# Interface substitutions in a minibinder against a Bacteroidales DUF1893 protein

The target was a DUF1893 domain-containing protein from Bacteroidales, with the sequence: MKEELQDLIDLLHERKCSCVLRNGEIYTFERRGVEDLYALLREQSGLLLGADVADKVVGKGAAALMVLGRVRRVYADVLSEPAYGLLFQTGISVSYGRLVSAIRNRAGNGWCPVETLCRDKETAEECLPLIAGFVERLRI

The starting design was a 94-residue helical minibinder, with the sequence: NEALEALKKDIRALLKSKGITESDAESIFKRVKGLRKSFPSLKDFAVFVYDVLEFLNDKADEEEDEEERQRLYRRLEREAEEVLEEAREEAARN

Modelled complex:
């Protein structure tokens, strides 16, 4: 599986991007967190359906959006345990460079905001309203 | 809500400035704390607090001095957590 995504992984590391998606064509995205995945899910969900994804950092929020978009395969340089749980239970093929207990905040002393907001949610569907609220309010 | 819109305007102005200080963090989060009742639930308020935190962290990223940047991150996280802790304690008393 990791070998099948190697082209995407190479591109992820060679470019100024945070995410590489393949669904027929290859697309790259540069924004941090869940913003690009949320926009795709809302406006171009067909690009997520059955897609292969290589992403630098996948926390529970990003995993939830990949689950809702019905992504086929995911590689993450860094994958959190909460994210792994969502991907695994839905049958999405997942691989990673490092598995971490949680995606940390910038201070390094706790969980990042999206990881925290989604912490006690069991399903991707439960995470979506919190992710939407967080992303849409970024337009202060 | 006039207070909420005024805060958003001031945050936008701060994001366009040359930098953010620990005093800015303290001032902004005191105003955030005062807006608790503007949100129908603790969860809605928490989303707002984390949204403000994320914007200010993005501004702090621009600080080139690593020691100052780390100090800003820690202050911002502390301010946000204190706001949320007080909100959680208030909810628990009701």
């Amino acid at each position: 599986m990791k070998e099948e995504l190697q082209d995407l992984i190479d591109l992820l590391h060679e470019r100024k991007c945070s995410c590489v998606l393949r669904n027929g064509e290859i697309y790259t995205f540069e924004r941090r967190g869940v913003e690009d995945l949320y926009a795709l899910l809302r406006e171009q969900s067909g690009l997520l359906l059955g897609a292969d994804v290589a992403d630098k950092v996948v926390g529970k929020g990003a995993a939830a959006l990949m689950v809702l978009g019905r992504v086929r395969r995911v590689y993450a340089d860094v994958l959190s345990e909460p994210a792994y749980g969502l991907l695994f239970q839905t049958g999405i093929s997942v691989s990673y460079g490092r598995l971490v207990s949680a995606i940390r905040n910038r201070a390094g002393n706790g969980w990042c905001p999206v990881e925290t907001l989604c912490r006690d949610k069991e399903t991707a569907e439960e995470c979506l309203p919190l992710i939407a609220g967080f992303v849409e309010r970024l337009r202060i | 809500n006039e207070a909420l819109e005024a805060l958003k305007k001031d945050i936008r102005a701060l994001l366009k400035s040359k930098g953010i200080t620990e005093s800015d963090a303290e001032s902004i989060f005191k105003r955030v704390k005062g807006l608790r009742k503007s949100f129908p639930s603790l969860k809605d308020f928490a989303v707002f607090v984390y949204d403000v935190l994320e914007f200010l962290n993005d501004k702090a990223d621009e600080e080139e001095d690593e020691e100052e940047r780390q100090r800003l991150y820690r202050r911002l996280e502390r301010e946000a957590e204190e706001v949320l802790e007080e909100a959680r304690e208030e909810a628990a008393r009701n």

The site on the target had two chemically distinct parts. One was a largely nonpolar helical surface formed by Pro113, Thr116, Leu117, Leu130, Gly133, Phe134 and Leu138, bordered by Lys121, Arg137 and the terminal Ile140. The other was a polar, basic loop region comprising Arg32, Asn105, Arg106, Ala107 and Asn109. Helix 3 of the binder spanned both, while helix 4 met the loops and helix 1 lay against Ile140.

No binding measurements were used, and every structure and effect described here was computed. Each mutant was compared with its parent sequence, the best design available at that point.

## Helix 3 across the helical surface and loops

The double mutant F39M+E54Y was predicted to bind far more weakly than the starting design. In the parent sequence, Glu54 on helix 3 formed a salt bridge with target Arg106 and rested against Phe134 and Leu138, whereas Phe39, in a binder loop, only grazed target Arg137. The mutant could not be placed reliably on the target, so its contacts were unknown. Loss of the polar partner for Arg106 was a plausible contributor, but the two substitutions were not separated.

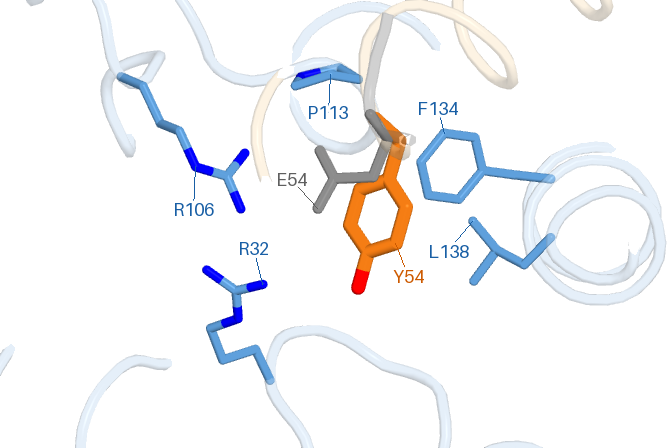
E54Y, laid onto the parent's pose, with the old side chain in gray, the new one in orange, and target Arg32, Arg106, Pro113, Phe134 and Leu138 in blue. The close-ups each come from a single predicted structure, whose polar contacts are dashed; a bond that most other predictions lack is treated as absent in the text.

With D51A, predicted binding became far tighter. Asp51, in the middle of helix 3, had lain against target Arg137 without forming a salt bridge. Alanine instead contacted Phe134 and Leu138, and the binder's Phe48 and Val52 gained contacts with target Arg137 and Leu138, respectively. A carboxylate is costly to strip of water, so a small nonpolar side chain probably let the helix settle onto this hydrophobic surface. The mutant became the parent sequence.

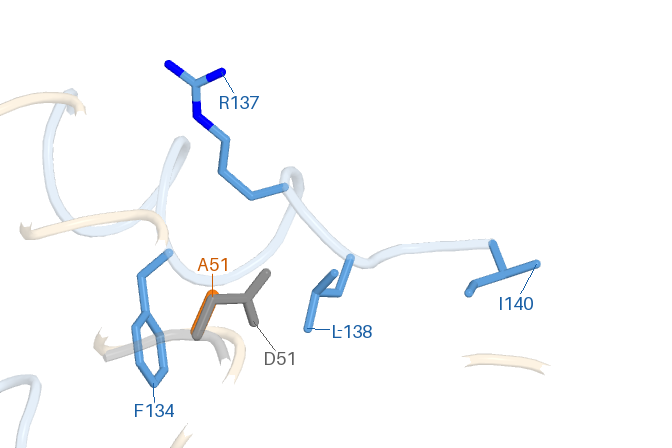
D51A beside target Phe134, Arg137, Leu138 and Ile140.

Combining F39E+V47S gave a design predicted to bind far more weakly, and no dependable model of its complex emerged. In the parent sequence, Val47 on helix 3 sat against target Leu117, Gly133 and Phe134, and the binder's Phe39 leaned on Arg137. Both substitutions replaced a hydrophobic side chain with a polar one, and either could have been responsible.

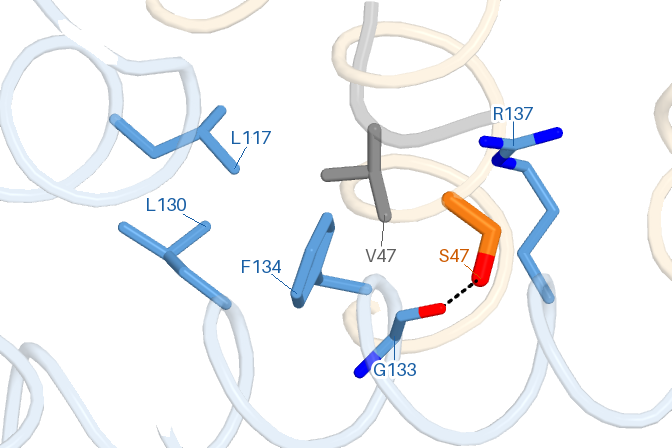
V47S with target Leu117, Leu130, Gly133, Phe134 and Arg137.

The single mutant V47M was also expected to bind far more weakly. Methionine retained target Leu117 and Gly133 and reached Leu130, but gave up Phe134, while binder Phe39 lost its contact with Arg137. New contacts from binder Glu54 to Pro113 and from binder Asn57 to Arg106 did not compensate. Hydrophobicity alone thus appeared insufficient, perhaps because a long, flexible side chain fitted poorly where the helix approached Gly133.

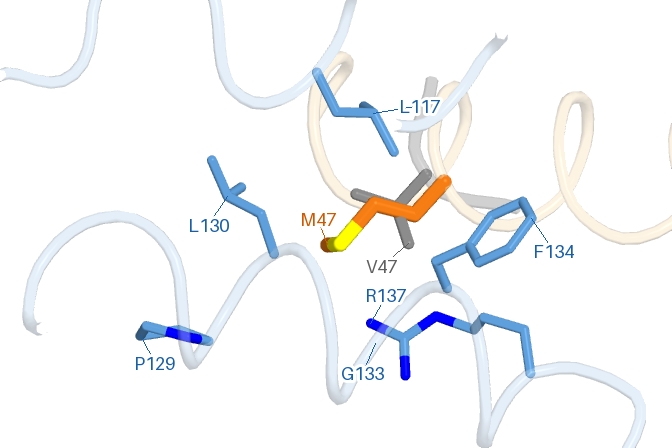
V47M among target Leu117, Pro129, Leu130, Gly133, Phe134 and Arg137.

Predicted binding fell steeply with V47D. Aspartate made only marginal contact with target Leu117, Phe134 and Arg137, in place of the close fit of valine. The likely cause was lost packing together with a charge placed against nonpolar residues, and peripheral gains, such as binder Ile11 meeting target Ile140, did not offset it.

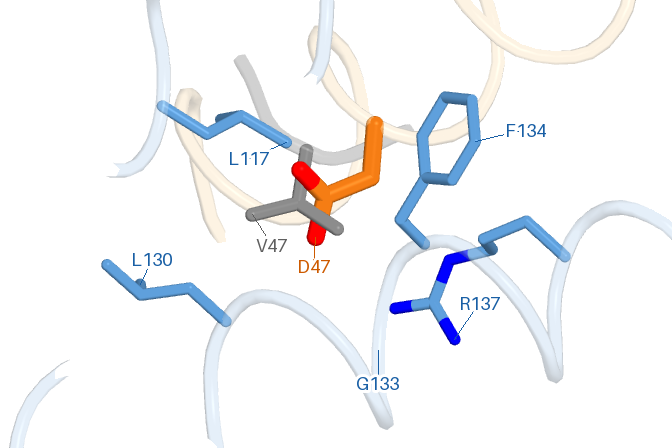
V47D opposite target Leu117, Leu130, Gly133, Phe134 and Arg137.

The mutant E54F+E77S was computed to bind far more weakly than the parent sequence. Phe54 still touched target Phe134 but could not form the salt bridge to Arg106. On helix 4, Glu77 had hydrogen-bonded to target Asn105, whereas the shorter serine only skimmed Asn105, Ala107 and Asn109. Both positions therefore lost a polar link to the same loop, and this comparison could not apportion the effect.

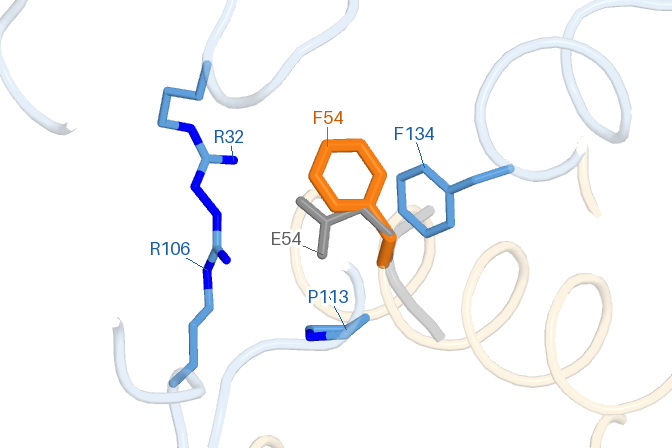
E54F with target Arg32, Arg106, Pro113 and Phe134.

## The charged borders of the site

The charge reversal K43E yielded a mutant predicted to bind more tightly. Lys43, near the beginning of helix 3, had touched target Leu130 and, in the starting design, lay close to the like-charged Lys121. Glutamate preserved the Leu130 contact and formed a salt bridge with Lys121, presumably turning a repulsion into an attraction. Binder Val47 also reached Leu130 and Ala51 reached Arg137, although Phe39 lost its contact with that arginine. K43E was carried forward with D51A.

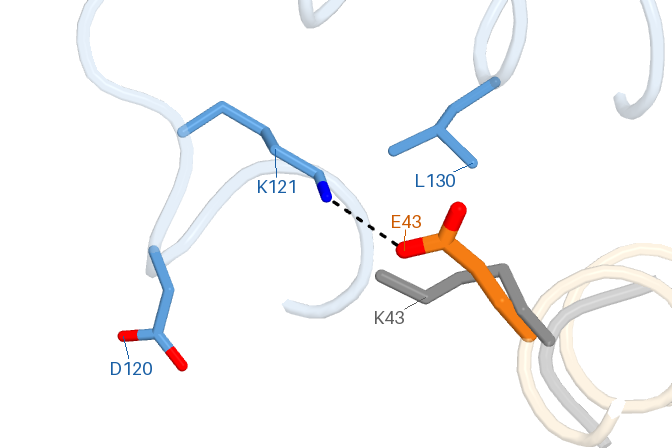
K43E near target Asp120, Lys121 and Leu130.

E54N left predicted binding essentially unchanged, and the parent sequence was retained. Asparagine exchanged the salt bridge with target Arg106 for a hydrogen bond, keeping contact with Phe134 but not Leu138. Elsewhere, binder Ile11 met Leu138 and Phe39 returned to Arg137. A neutral polar partner for Arg106 apparently served about as well as a charged one.

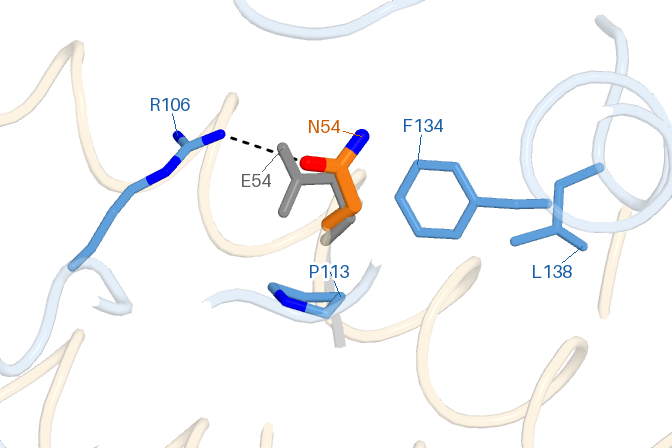
E54N beside target Arg106, Pro113, Phe134 and Leu138.

When E43W was introduced, the design was predicted to bind far more weakly. Tryptophan lay against target Leu117 and Leu130, but the salt bridge with Lys121 disappeared and binder Val47 no longer reached Leu130. The added nonpolar surface seemed a poor exchange for the ion pair, and the bulky ring may have disturbed the neighbouring packing.

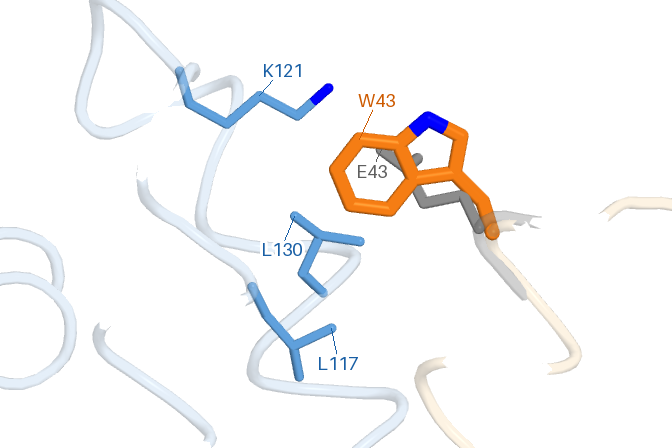
E43W with target Leu117, Lys121 and Leu130.

On helix 4, Y73R weakened predicted binding. Tyr73 had rested against target Arg106 and Ala107, and arginine kept only the former contact. The substitution removed an aromatic surface and set a positive charge beside another, which probably outweighed gains elsewhere, including a salt bridge from binder Asp58 to target Arg32.

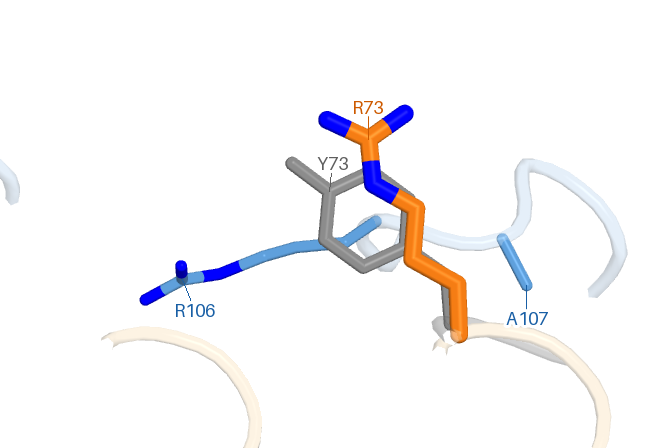
Y73R next to target Arg106 and Ala107.

## Packing and polar contacts along helix 3

A46F+N57E was expected to bind about as tightly as the parent sequence and was not adopted. Phenylalanine at position 46, like alanine, scarcely reached target Leu117. Glu57 maintained the contact that asparagine had made with target Arg106 and added a salt bridge, while binder Glu77 gained hydrogen bonds to the backbone of Arg106 and Ala107. These contacts did not explain the absence of a gain.

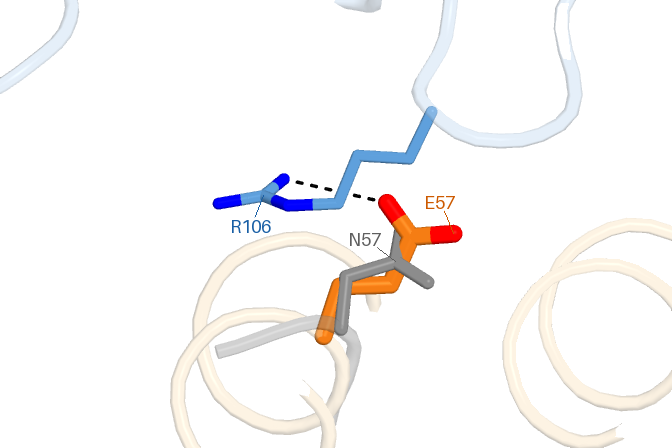
N57E alongside target Arg106.

For V47L+L53M, the prediction was much weaker binding. Leu47 touched the same target residues as valine (Leu117, Leu130, Gly133 and Phe134), and Met53 settled against Pro113, which Leu53 had hardly reached. Binder Glu54 and Phe55 also gained contacts, so lost interactions could not account for the result. Crowding at position 47 would be consistent with V47M, although L53M may have contributed.

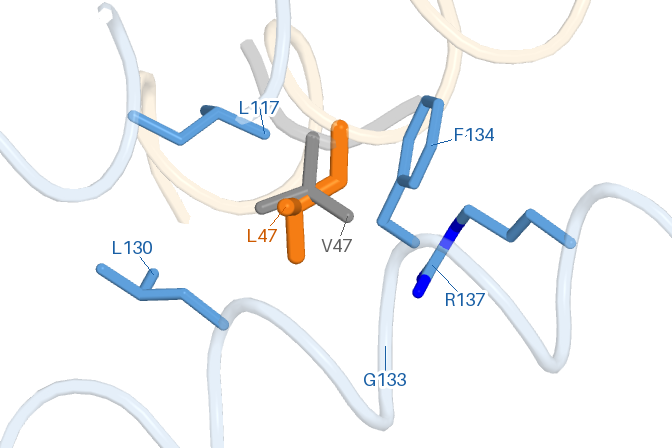
V47L among target Leu117, Leu130, Gly133, Phe134 and Arg137.

E54F alone produced a mutant predicted to bind more weakly. The ring preserved the contacts of glutamate with target Phe134 and Leu138 but offered no replacement for the salt bridge to Arg106. Set beside the tolerated asparagine, this suggested that a polar link to Arg106 mattered more here than additional hydrophobic bulk.

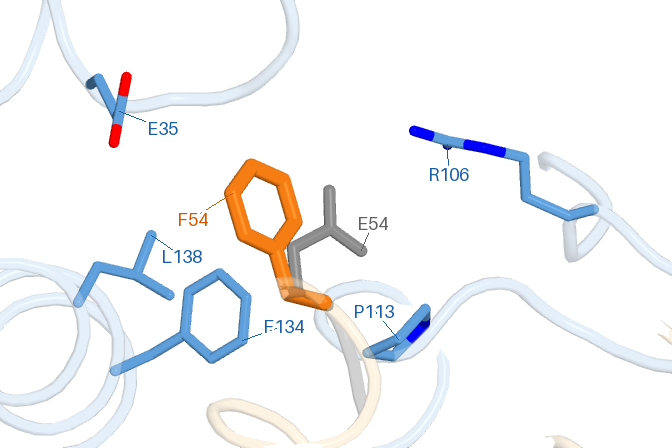
E54F near target Glu35, Arg106, Pro113, Phe134 and Leu138.

The substitution D58E made no appreciable difference to computed binding and was not carried forward. Asp58 had formed a salt bridge with target Arg106, whereas the longer glutamate lay near the like-charged target Glu35. The contacts alone would have suggested a penalty, but other acidic residues on helix 3 may have satisfied Arg106.

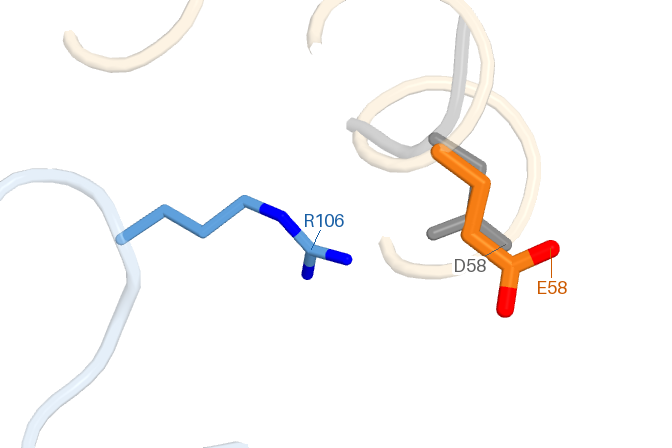
D58E with target Arg106.

E54F+E77S, now made in the parent sequence containing Glu43, was again predicted to bind far more weakly. Phe54 retained target Phe134 and Leu138 but lost Arg106, Ser77 hydrogen-bonded to target Asn109 in place of Asn105, and binder Val47 lost Leu130. Because E54F alone had cost less in the same parent, serine at position 77 appeared to add to the loss, at least in this combination.

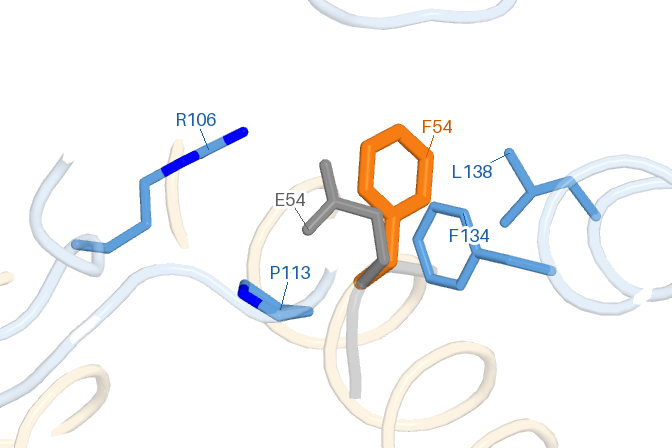
E54F beside target Arg106, Pro113, Phe134 and Leu138.

A large drop in predicted affinity followed R12P+V47E. Glu47 formed a salt bridge with target Arg137 and kept Leu117, Leu130 and Gly133, but lost Phe134, while binder Ala51 parted from Arg137. On helix 1, Pro12 touched target Ile140 as arginine had. Either a charge on the nonpolar surface or a helix-disrupting proline could have been at fault, and the former would agree with V47D.

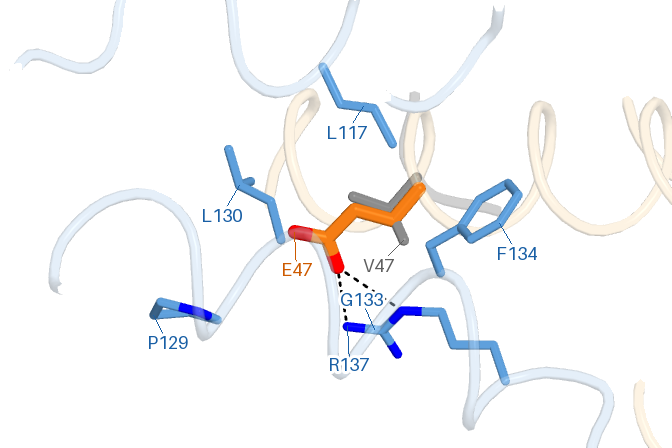
V47E opposite target Leu117, Pro129, Leu130, Gly133, Phe134 and Arg137.

## Helix 4 and the interface margins

The mutant F55L+E77D was predicted to bind more tightly and became the parent sequence. On helix 3, Leu55 contacted target Leu138 and Ile140, where phenylalanine had met only Leu138. On helix 4, Asp77 kept the hydrogen bond to target Asn105, added another to Asn109 and rested against Ala107. Each smaller side chain preserved the chemical character of its position and may have fitted better, but neither was examined alone.

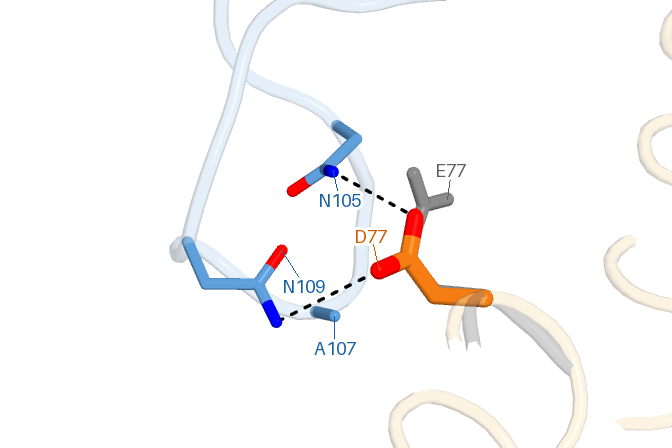
E77D with target Asn105, Ala107 and Asn109.

With A46Q, the design was expected to bind much as before, so alanine was kept. Glutamine made fuller contact with target Leu117, while binder Ala51 lost Phe134. Together with the earlier phenylalanine at position 46, this suggested a permissive location at the edge of the interface.

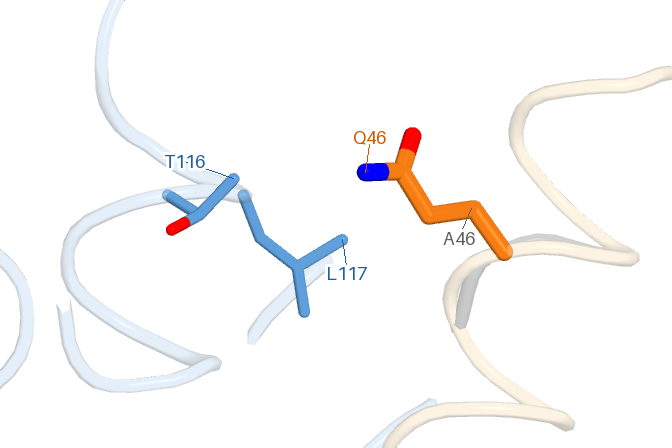
A46Q near target Thr116 and Leu117.

Predicted binding was likewise little altered by R74V, which was not retained. Both side chains at this helix 4 position only brushed target Ala107, consistent with a minor role. Binder Gln70 gained a hydrogen bond to the Ala107 backbone, possibly balancing the contacts that Asp77 lost with Ala107 and Asn109.

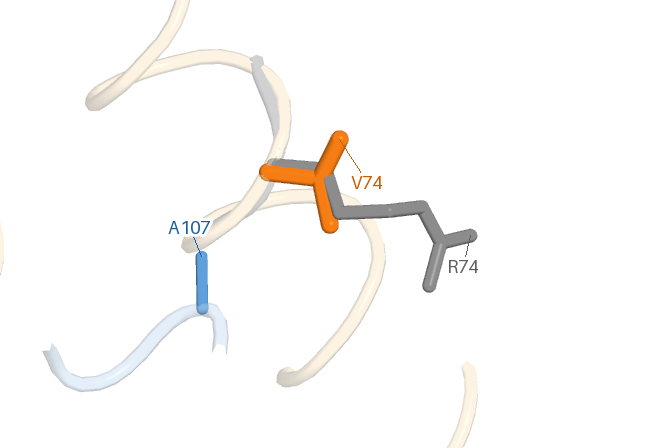
R74V beside target Ala107.

## The interface as a whole

The best design overall carried K43E+D51A+F55L+E77D and was predicted to bind far more tightly than the starting design, with a confidently modelled interface.

Its sequence was: NEALEALKKDIRALLKSKGITESDAESIFKRVKGLRKSFPSLEDFAVFVYAVLELLNDKADEEEDEEERQRLYRRLDREAEEVLEEAREEAARN

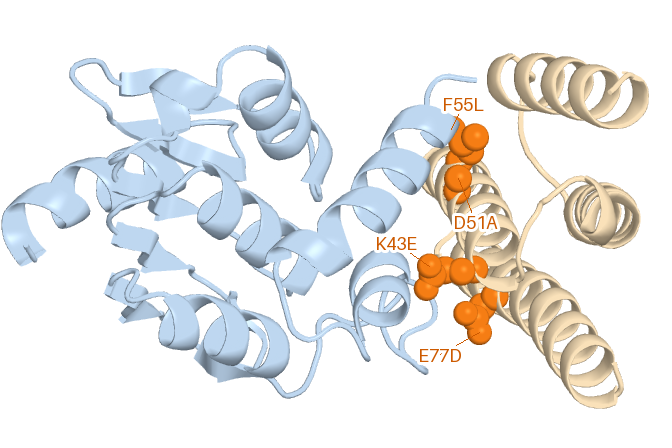
The final complex, with the target in pale blue, the binder in pale orange and the side chains that differ from the starting design as orange spheres.

The predictions favored a binder whose helix 3 presented compact nonpolar side chains to the target's helical surface. Alanine at position 51, against Phe134, gave the largest improvement, and every mutant that replaced Val47 fared far worse, whether the replacement was larger, polar or charged, although only methionine and aspartate were tested alone. Binder Tyr50, which was never varied, and Leu55 extended this hydrophobic face.

Around that core, the predictions favored complementary polar groups on the binder: glutamate at position 43 facing target Lys121, glutamate or asparagine at 54 facing Arg106, and an acid at 77 facing Asn105, with aspartate preferred when accompanied by Leu55. Binder Asp58 and Asp61 paired with target Arg32 and Arg106, and tyrosine suited position 73 better than arginine. Positions 46, 57, 58 and 74 tolerated the substitutions examined without benefit. The features to avoid, according to these predictions, were a carboxylate at 47 or 51, extra bulk at 47, an aromatic ring in place of the polar contacts at 43 or 54, and positive charge beside target Lys121 or Arg106.